How does a small helical binder grip a surface that mixes oily side chains, charged groups and exposed backbone? Each calls for different chemistry, and the binder has to supply it all from one fold. The target here is an AMP-binding protein from Colwellia sp., possibly just one domain of it, and the binder has 92 residues. Every structure and every change in binding below comes from a computer prediction of the interface, with nothing measured.

The target sequence: MASESKKSISENQFFRTGDVGIKLVDGCIKIVDRLKDMIIVSGFNVYPNEIEEVLTNHPNVIEAAVIGETDDKTGERVCAYITVKGAESDVNIMSYCREHLTAYKVPKRVVFVKELPKSTVGKILRRELRAQVDN

The starting binder: GMSLLEKLRKYAEKQRADFTEKELEQLKEAAEAYLRGDEEDFRKKLEKLAKSHLKRQSKKYGLPITKENAKDIFQAAVENLKKFIEDFFKAQ

Backbone model:
């Protein structure tokens, strides 16, 4: 626990049990996501839960998990794995995201899945999802 | 009421963008060039900011920047900053 905390501490970011916090201009700390899940697109930080929140606001999206994947033009790119209520297209999902997100945060790839891996308390497990898609 | 710098700071916070105060000042300088219509200075300011931001983020997070992809990643960062400023003014 303590060694992980020391390893995770960065110059202007704070970690608690693997969480990433940023210091706001008023001095407050905001917890934004987990450091290991952060995606960096052309040097810009993208936090999966921000994208997931936008996706789950879409009327046909049930659940969303966002992970990064390697991209030779931007370092990493955003990839979304989603479950939906009915018929949906990746073009429509991306268009919805463009209405709510700055361009570099919009998923470059949308994958429709029947279910997402979850913990015993119902939390979506990005680590497990990444392991499944790497196979 | 609010200054351009304060508006940019609030917008960067909303976007969860990781800019230092120095980088926010550089962003302000680019935004000012944009408002003047000074396309050459706007591009210069964007490139300066992209270079310093990528250097800092690479040092901080160990970005996979290689000799082969450095130009592409740099150009993508410049384009992201351009769109960031354009979207900022669109939201005003």

Every swap is made in the binder, on the best design so far, called the baseline.

Problem: Binder Leu81, in the fourth helix, rests against the target's Phe44. What happens with alanine in its place?

Solution: The swap is expected to enhance affinity, and Ala81 joins the baseline. It only grazes Phe44, but binder Asn80 gains a hydrogen bond to the target's Val41 backbone, and binder Asp87 replaces Gln15 in bonding to the target's Thr102. A smaller side chain may let the helix settle closer.

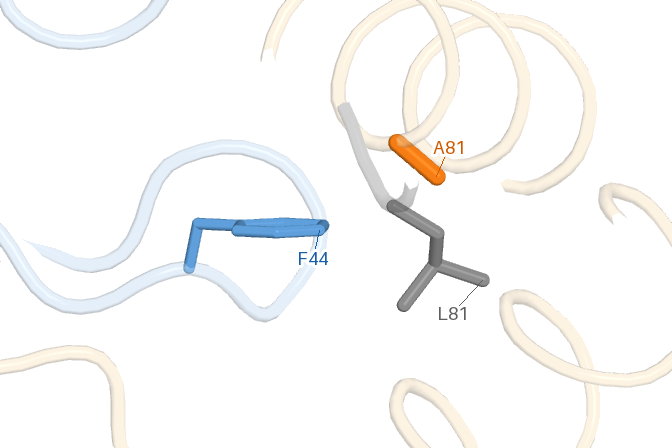
Alanine in place of Leu81 beside target Phe44, with the old side chain gray, the new one orange and target residues blue. Each close-up shows one of several predicted models, with close polar atoms joined by dashes; the text counts only contacts that most of the models share.

Problem: What does phenylalanine do in place of Leu49, a third-helix residue with no lasting target contact?

Solution: Predicted affinity holds about level, so the baseline stays. The new ring reaches the target's Phe44, but that residue already has several partners, and another may add little.

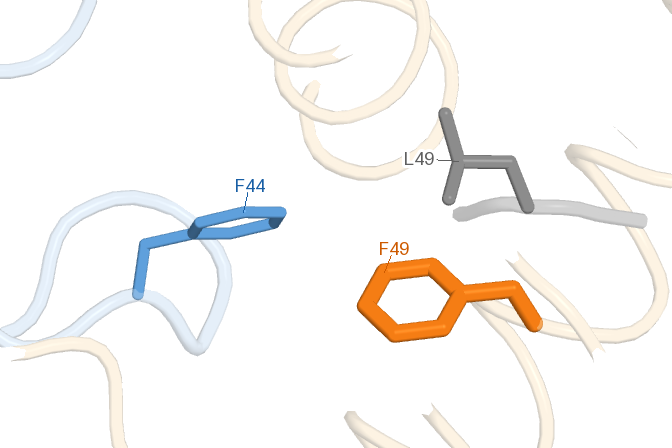
Phenylalanine in place of Leu49, with target Phe44.

Problem: In the binder's first helix, Gln15 hydrogen-bonds to the target's Lys105, while loop residue Phe19 touches the target's Phe44. What about lysine in place of Gln15 and methionine in place of Phe19?

Solution: This is a far poorer predicted binder, with no reliable placement on the target. Lysine could repel Lys105, and methionine gives up an aromatic contact; either might be responsible.

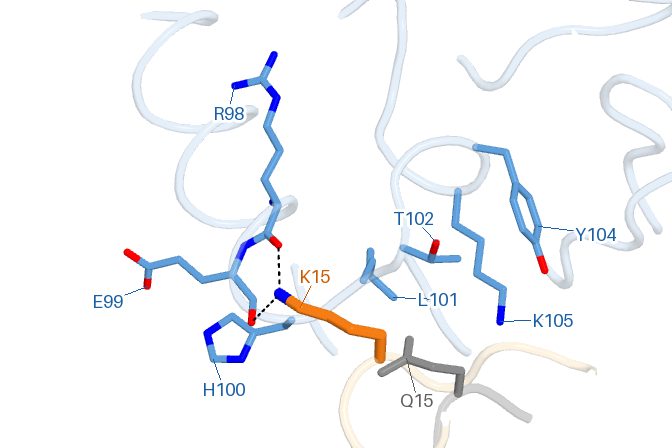
Lysine in place of Gln15, near target residues including Thr102, Tyr104 and Lys105.

Problem: Binder His53, in the third helix, hydrogen-bonds to the target's Gly43 backbone and leans on its Phe44. How does aspartate fare in its place?

Solution: Expected affinity falls sharply, and the binding arrangement becomes uncertain. Histidine can both donate a hydrogen bond and cover a ring. Aspartate offers neither, and its charge is probably costly to bury here.

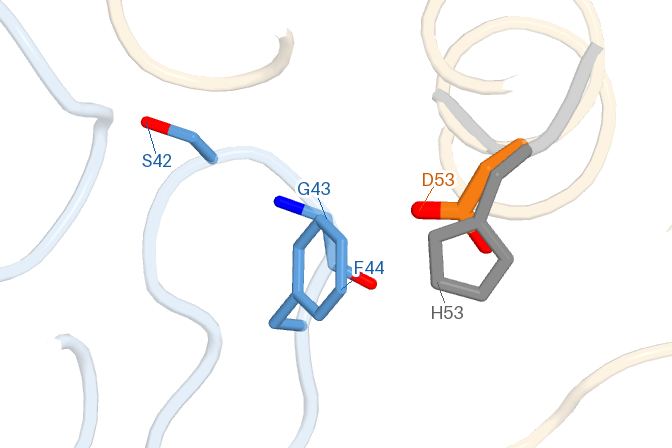
Aspartate in place of His53, overlaid on the earlier pose, with target Ser42, Gly43 and Phe44.

Problem: Next door, binder Leu54 touches the target's Ser42. What comes of methionine in its place?

Solution: The swap is expected to reduce affinity. Methionine still touches Ser42, while the hydrogen bond to the target's Thr102 passes from binder Asp87 back to Gln15. The local contacts offer no clear explanation.

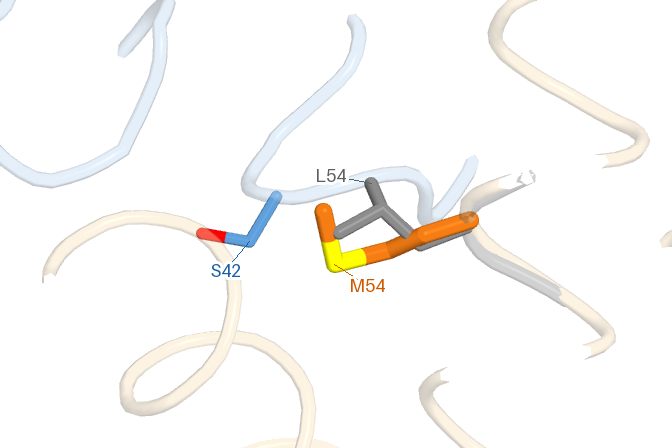
Methionine in place of Leu54 beside target Ser42, with the old binder overlaid on the new pose.

Problem: Binder Lys59, in the third helix, makes no consistent contact with the target. Does leucine in its place matter?

Solution: Predicted binding is essentially unchanged, and the swap is set aside. Leucine finds no regular partner either.

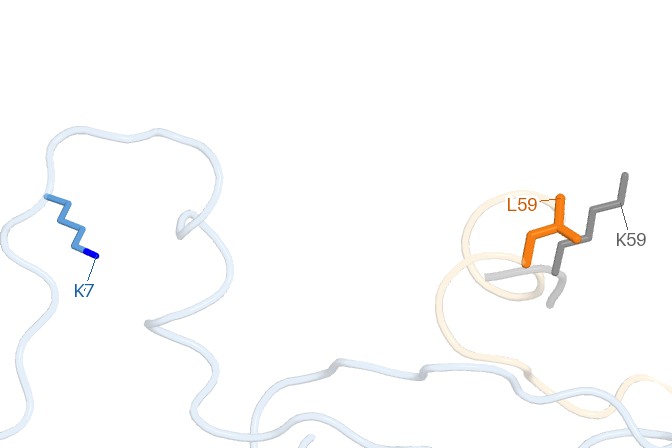
Leucine in place of Lys59, with target Lys7.

Problem: Binder Gln57, in the third helix, hydrogen-bonds to the target's Gly43 backbone and Asn45; binder Asp72, in the fourth, touches the target's Lys73. What about serine in place of Gln57 and threonine in place of Asp72?

Solution: The pair is expected to reduce affinity greatly. The binder shifts, keeping the Gly43 bond but losing the one to Asn45, along with its backbone bond to Lys73 and its bond to the target's Thr102. Serine may be too short to span both partners, and threonine removes a charge that complements Lys73.

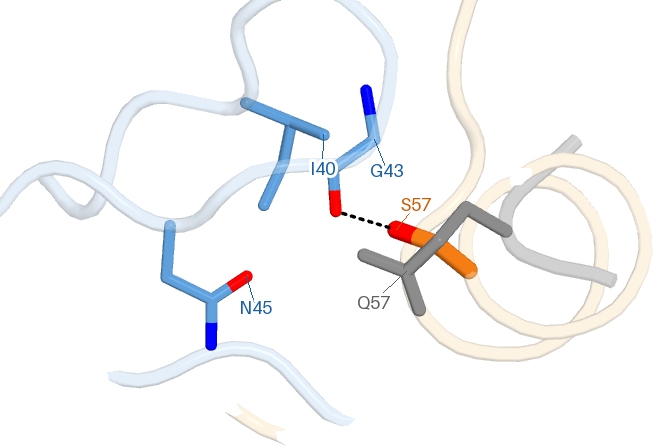
Serine in place of Gln57, with target Ile40, Gly43 and Asn45.

Problem: Binder Ile73 lies against the target's Ser42 and Thr74 and shares a backbone hydrogen bond with its Lys73. What follows from methionine in its place, plus tyrosine in place of Gln57, the partner of target Gly43 and Asn45?

Solution: The result is a much poorer predicted binder. Methionine preserves the old contacts, while tyrosine reaches Asn45 and the target's Ile40 but drops the Gly43 hydrogen bond. The binder moves, and its His53 leaves the target's Phe44. The bulky ring is a plausible cause, though the trial does not isolate it.

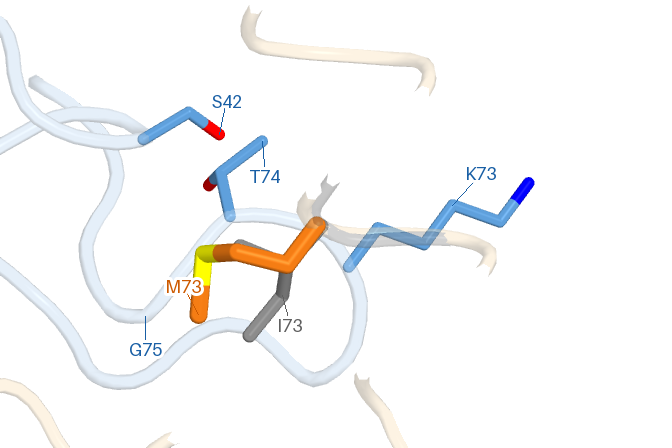
Methionine in place of Ile73 near target Ser42, Lys73, Thr74 and Gly75, with the old binder overlaid on the new pose.

Problem: Binder loop residue Leu63 touches the target's Ile40. How does phenylalanine in its place combine with glutamate in place of the hydrogen-bonding Gln57?

Solution: Predicted affinity drops steeply, and no dependable pose emerges. Glutamate has glutamine's shape but lacks its hydrogen-bond donor, which could leave the target's Gly43 backbone unsatisfied. The added ring may also contribute.

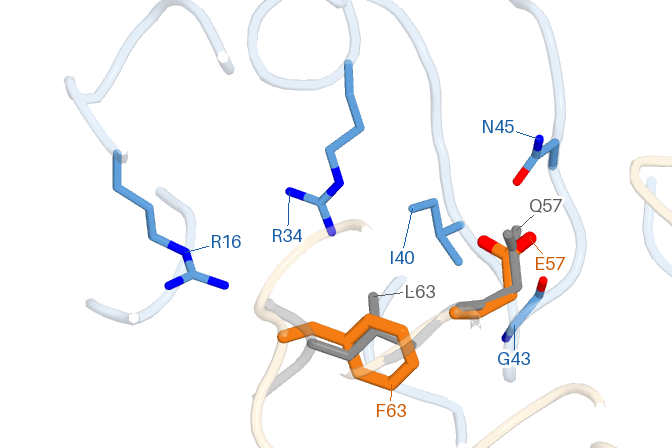
Glutamate in place of Gln57 and phenylalanine in place of Leu63, overlaid on the earlier pose, near target Ile40, Gly43 and Asn45.

Problem: Binder Tyr61, in the third helix, covers the target's Met38 and Ile40; binder Asn80 bonds to the target's Val41 backbone and touches its Phe44 and Tyr104. What about aspartate in place of Tyr61 and threonine in place of Asn80?

Solution: A large loss of affinity is expected. Aspartate hardly reaches Ile40, and threonine keeps both ring contacts but bonds to the target's Ser42 instead of Val41. Uncovering the oily patch and losing the backbone bond could both matter.

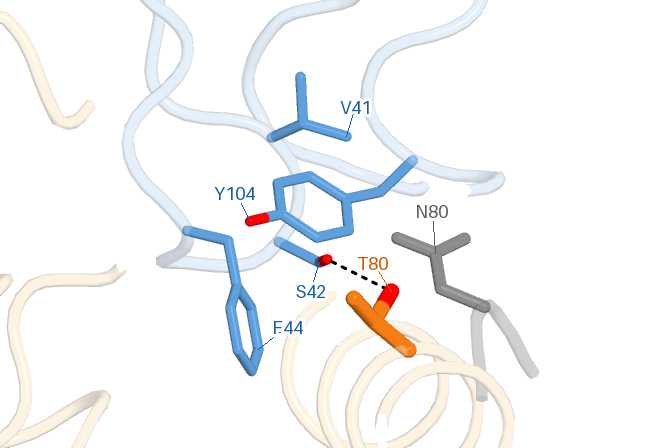
Threonine in place of Asn80, with target Val41, Ser42, Phe44 and Tyr104.

Problem: Binder Gln15 bonds to the target's Lys105, and binder Gln57 to its Gly43 and Asn45. What happens with asparagine in place of each?

Solution: This makes a far poorer predicted binder, whose position is uncertain. Asparagine keeps the amide but is one carbon shorter, suggesting that reach matters at one or both sites.

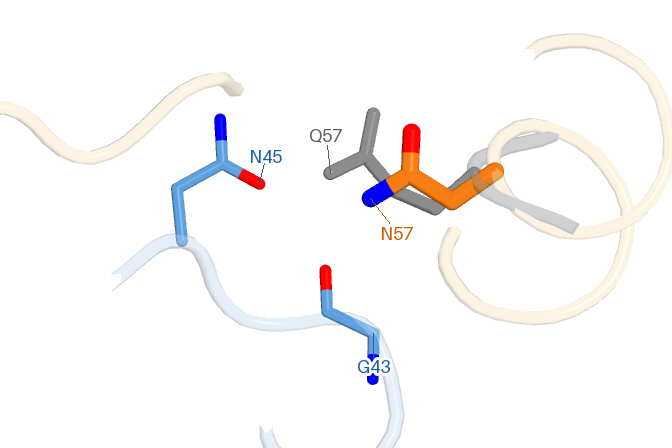
Asparagine in place of Gln57, overlaid on the earlier pose, with target Gly43 and Asn45.

Problem: What does tyrosine do in place of binder Arg43, a third-helix residue without a regular target partner?

Solution: Expected affinity barely moves, and the baseline stands. The pose shifts, but tyrosine also stays clear of the target.

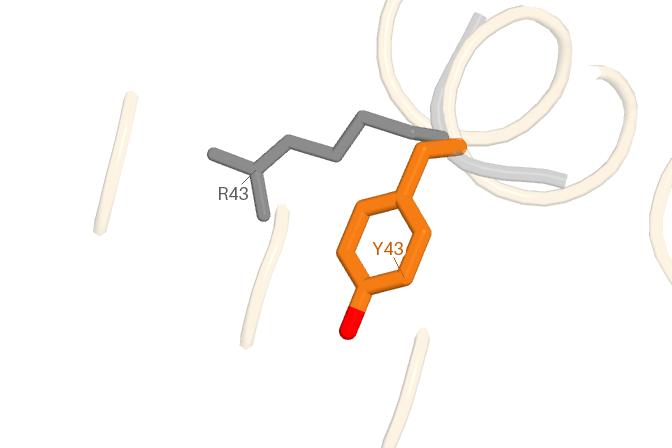
Tyrosine in place of Arg43, with no target residue close enough to draw.

Problem: Binder loop residues Arg16 and Leu63 touch the target's Tyr47 and Ile40, respectively. What about glutamine in place of Arg16 and phenylalanine in place of Leu63?

Solution: The predicted binding is about equal, and neither swap is kept. Glutamine adds hydrogen bonds to the target's Gln13 and Glu50, and phenylalanine touches its Ile40 and Gly43, with no net benefit. Since Phe63 is tolerated here, glutamate at 57 looks the likelier cause of the earlier loss.

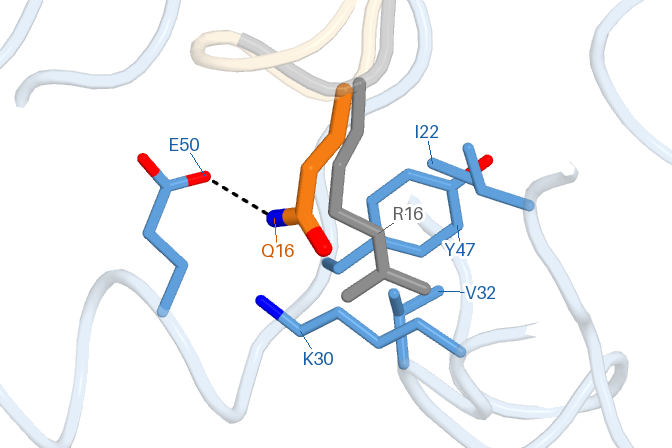
Glutamine in place of Arg16 near target Val32, Tyr47 and Glu50, with the old binder overlaid on the new pose.

Problem: Binder Glu13, in the first helix, has no lasting target contact, and binder Phe84, in the fourth, only brushes the target's Thr102 and Tyr104. What comes of arginine in place of Glu13 and methionine in place of Phe84?

Solution: Together they give a better predicted binder, which becomes the baseline. Arginine finds no steady partner, while methionine settles against the target's Phe44 and Tyr104. A flexible chain may fit those rings better, though a charge effect from arginine cannot be excluded.

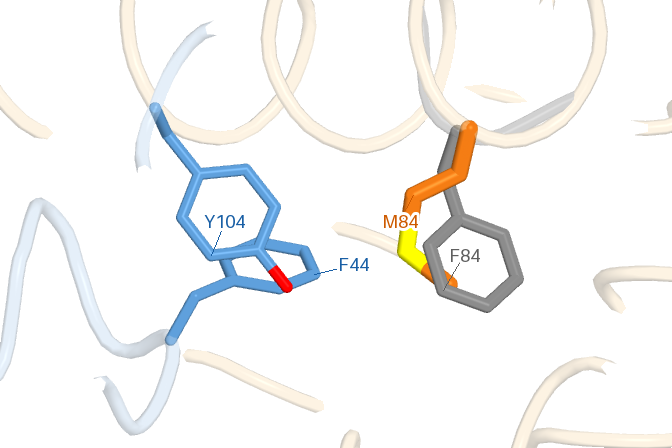
Methionine in place of Phe84 beside target Phe44 and Tyr104, with the old binder overlaid on the new pose.

Problem: Binder Lys83 skims the target's Ala103, and binder Met84 meets its Phe44 and Tyr104. How do aspartate in place of Lys83 and isoleucine in place of Met84 fare?

Solution: The pair is expected to enhance affinity, and both enter the baseline. Aspartate rests on Ala103, and isoleucine keeps both ring contacts. Binder Asp87 gains a salt bridge to the target's Arg98, and binder Asn69 bonds to the target's Asp72 backbone. Less positive charge near Arg98 may help, as may a less floppy side chain at 84.

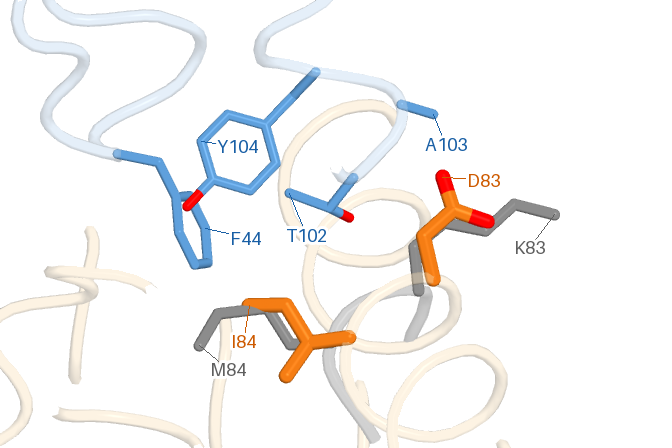
Aspartate in place of Lys83 and isoleucine in place of Met84, with target Phe44, Thr102, Ala103 and Tyr104.

Problem: Binder Arg16 now touches the target's Tyr47 and bonds to its Asn49, while binder Phe19 meets its Phe44. What happens with tyrosine in place of each?

Solution: Predicted affinity declines, so the baseline stays. Tyr16 spreads over the target's Ile22, Val32, Tyr47 and Glu50, and Tyr19 keeps Phe44. But the Asn49 bond disappears, as do the bonds from binder His53 and Asn69 to the target's backbone. The new rings may nudge the binder out of register.

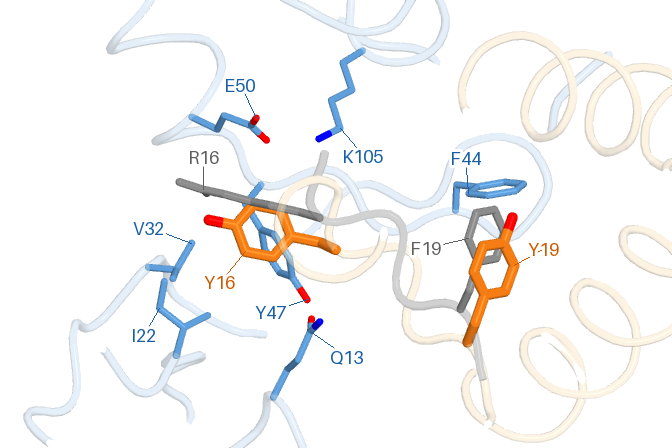
Tyrosine in place of both Arg16 and Phe19, near target residues including Val32, Phe44, Tyr47 and Glu50.

The best design overall carries Arg13, Ala81, Asp83 and Ile84. It is a far better predicted binder than the start, with a confidently modelled interface.

Its sequence: GMSLLEKLRKYARKQRADFTEKELEQLKEAAEAYLRGDEEDFRKKLEKLAKSHLKRQSKKYGLPITKENAKDIFQAAVENAKDIIEDFFKAQ

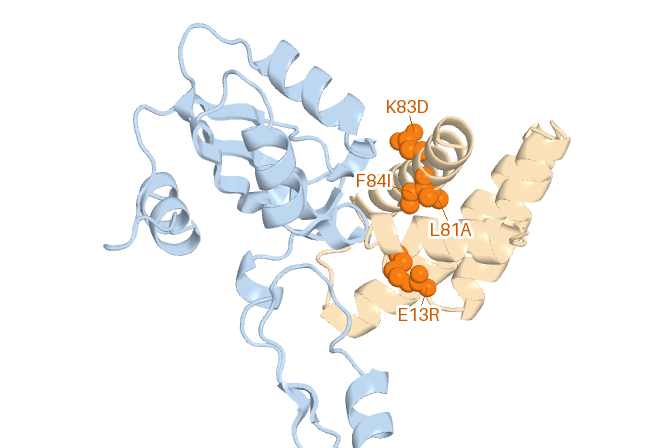
The final complex, with the target pale blue, the binder pale orange and the changed side chains as orange spheres.

The predictions favor a binder that surrounds the target's Phe44 and hydrogen-bonds to the backbone beside it. Binder His53 and Gln57 address target Gly43, with Gln57 also reaching Asn45, and binder Asn80 addresses target Val41. Every replacement of Gln57 comes with a large predicted loss, although always alongside another swap.

Around that center, the favored design keeps Phe19 against target Phe44, Tyr61 and Leu63 over target Ile40, and Gln15 beside target Lys105. Its fourth helix offers a small residue at 81, an aliphatic one at 84 against target Phe44 and Tyr104, and acids at 72, 83 and 87, with salt bridges to target Lys73 and Arg98. The predictions argue against acid at 53, and less directly against acid at 57 or 61 and shortened glutamines. Extra aromatic rings bring no predicted gain in these trials, even when they add contacts.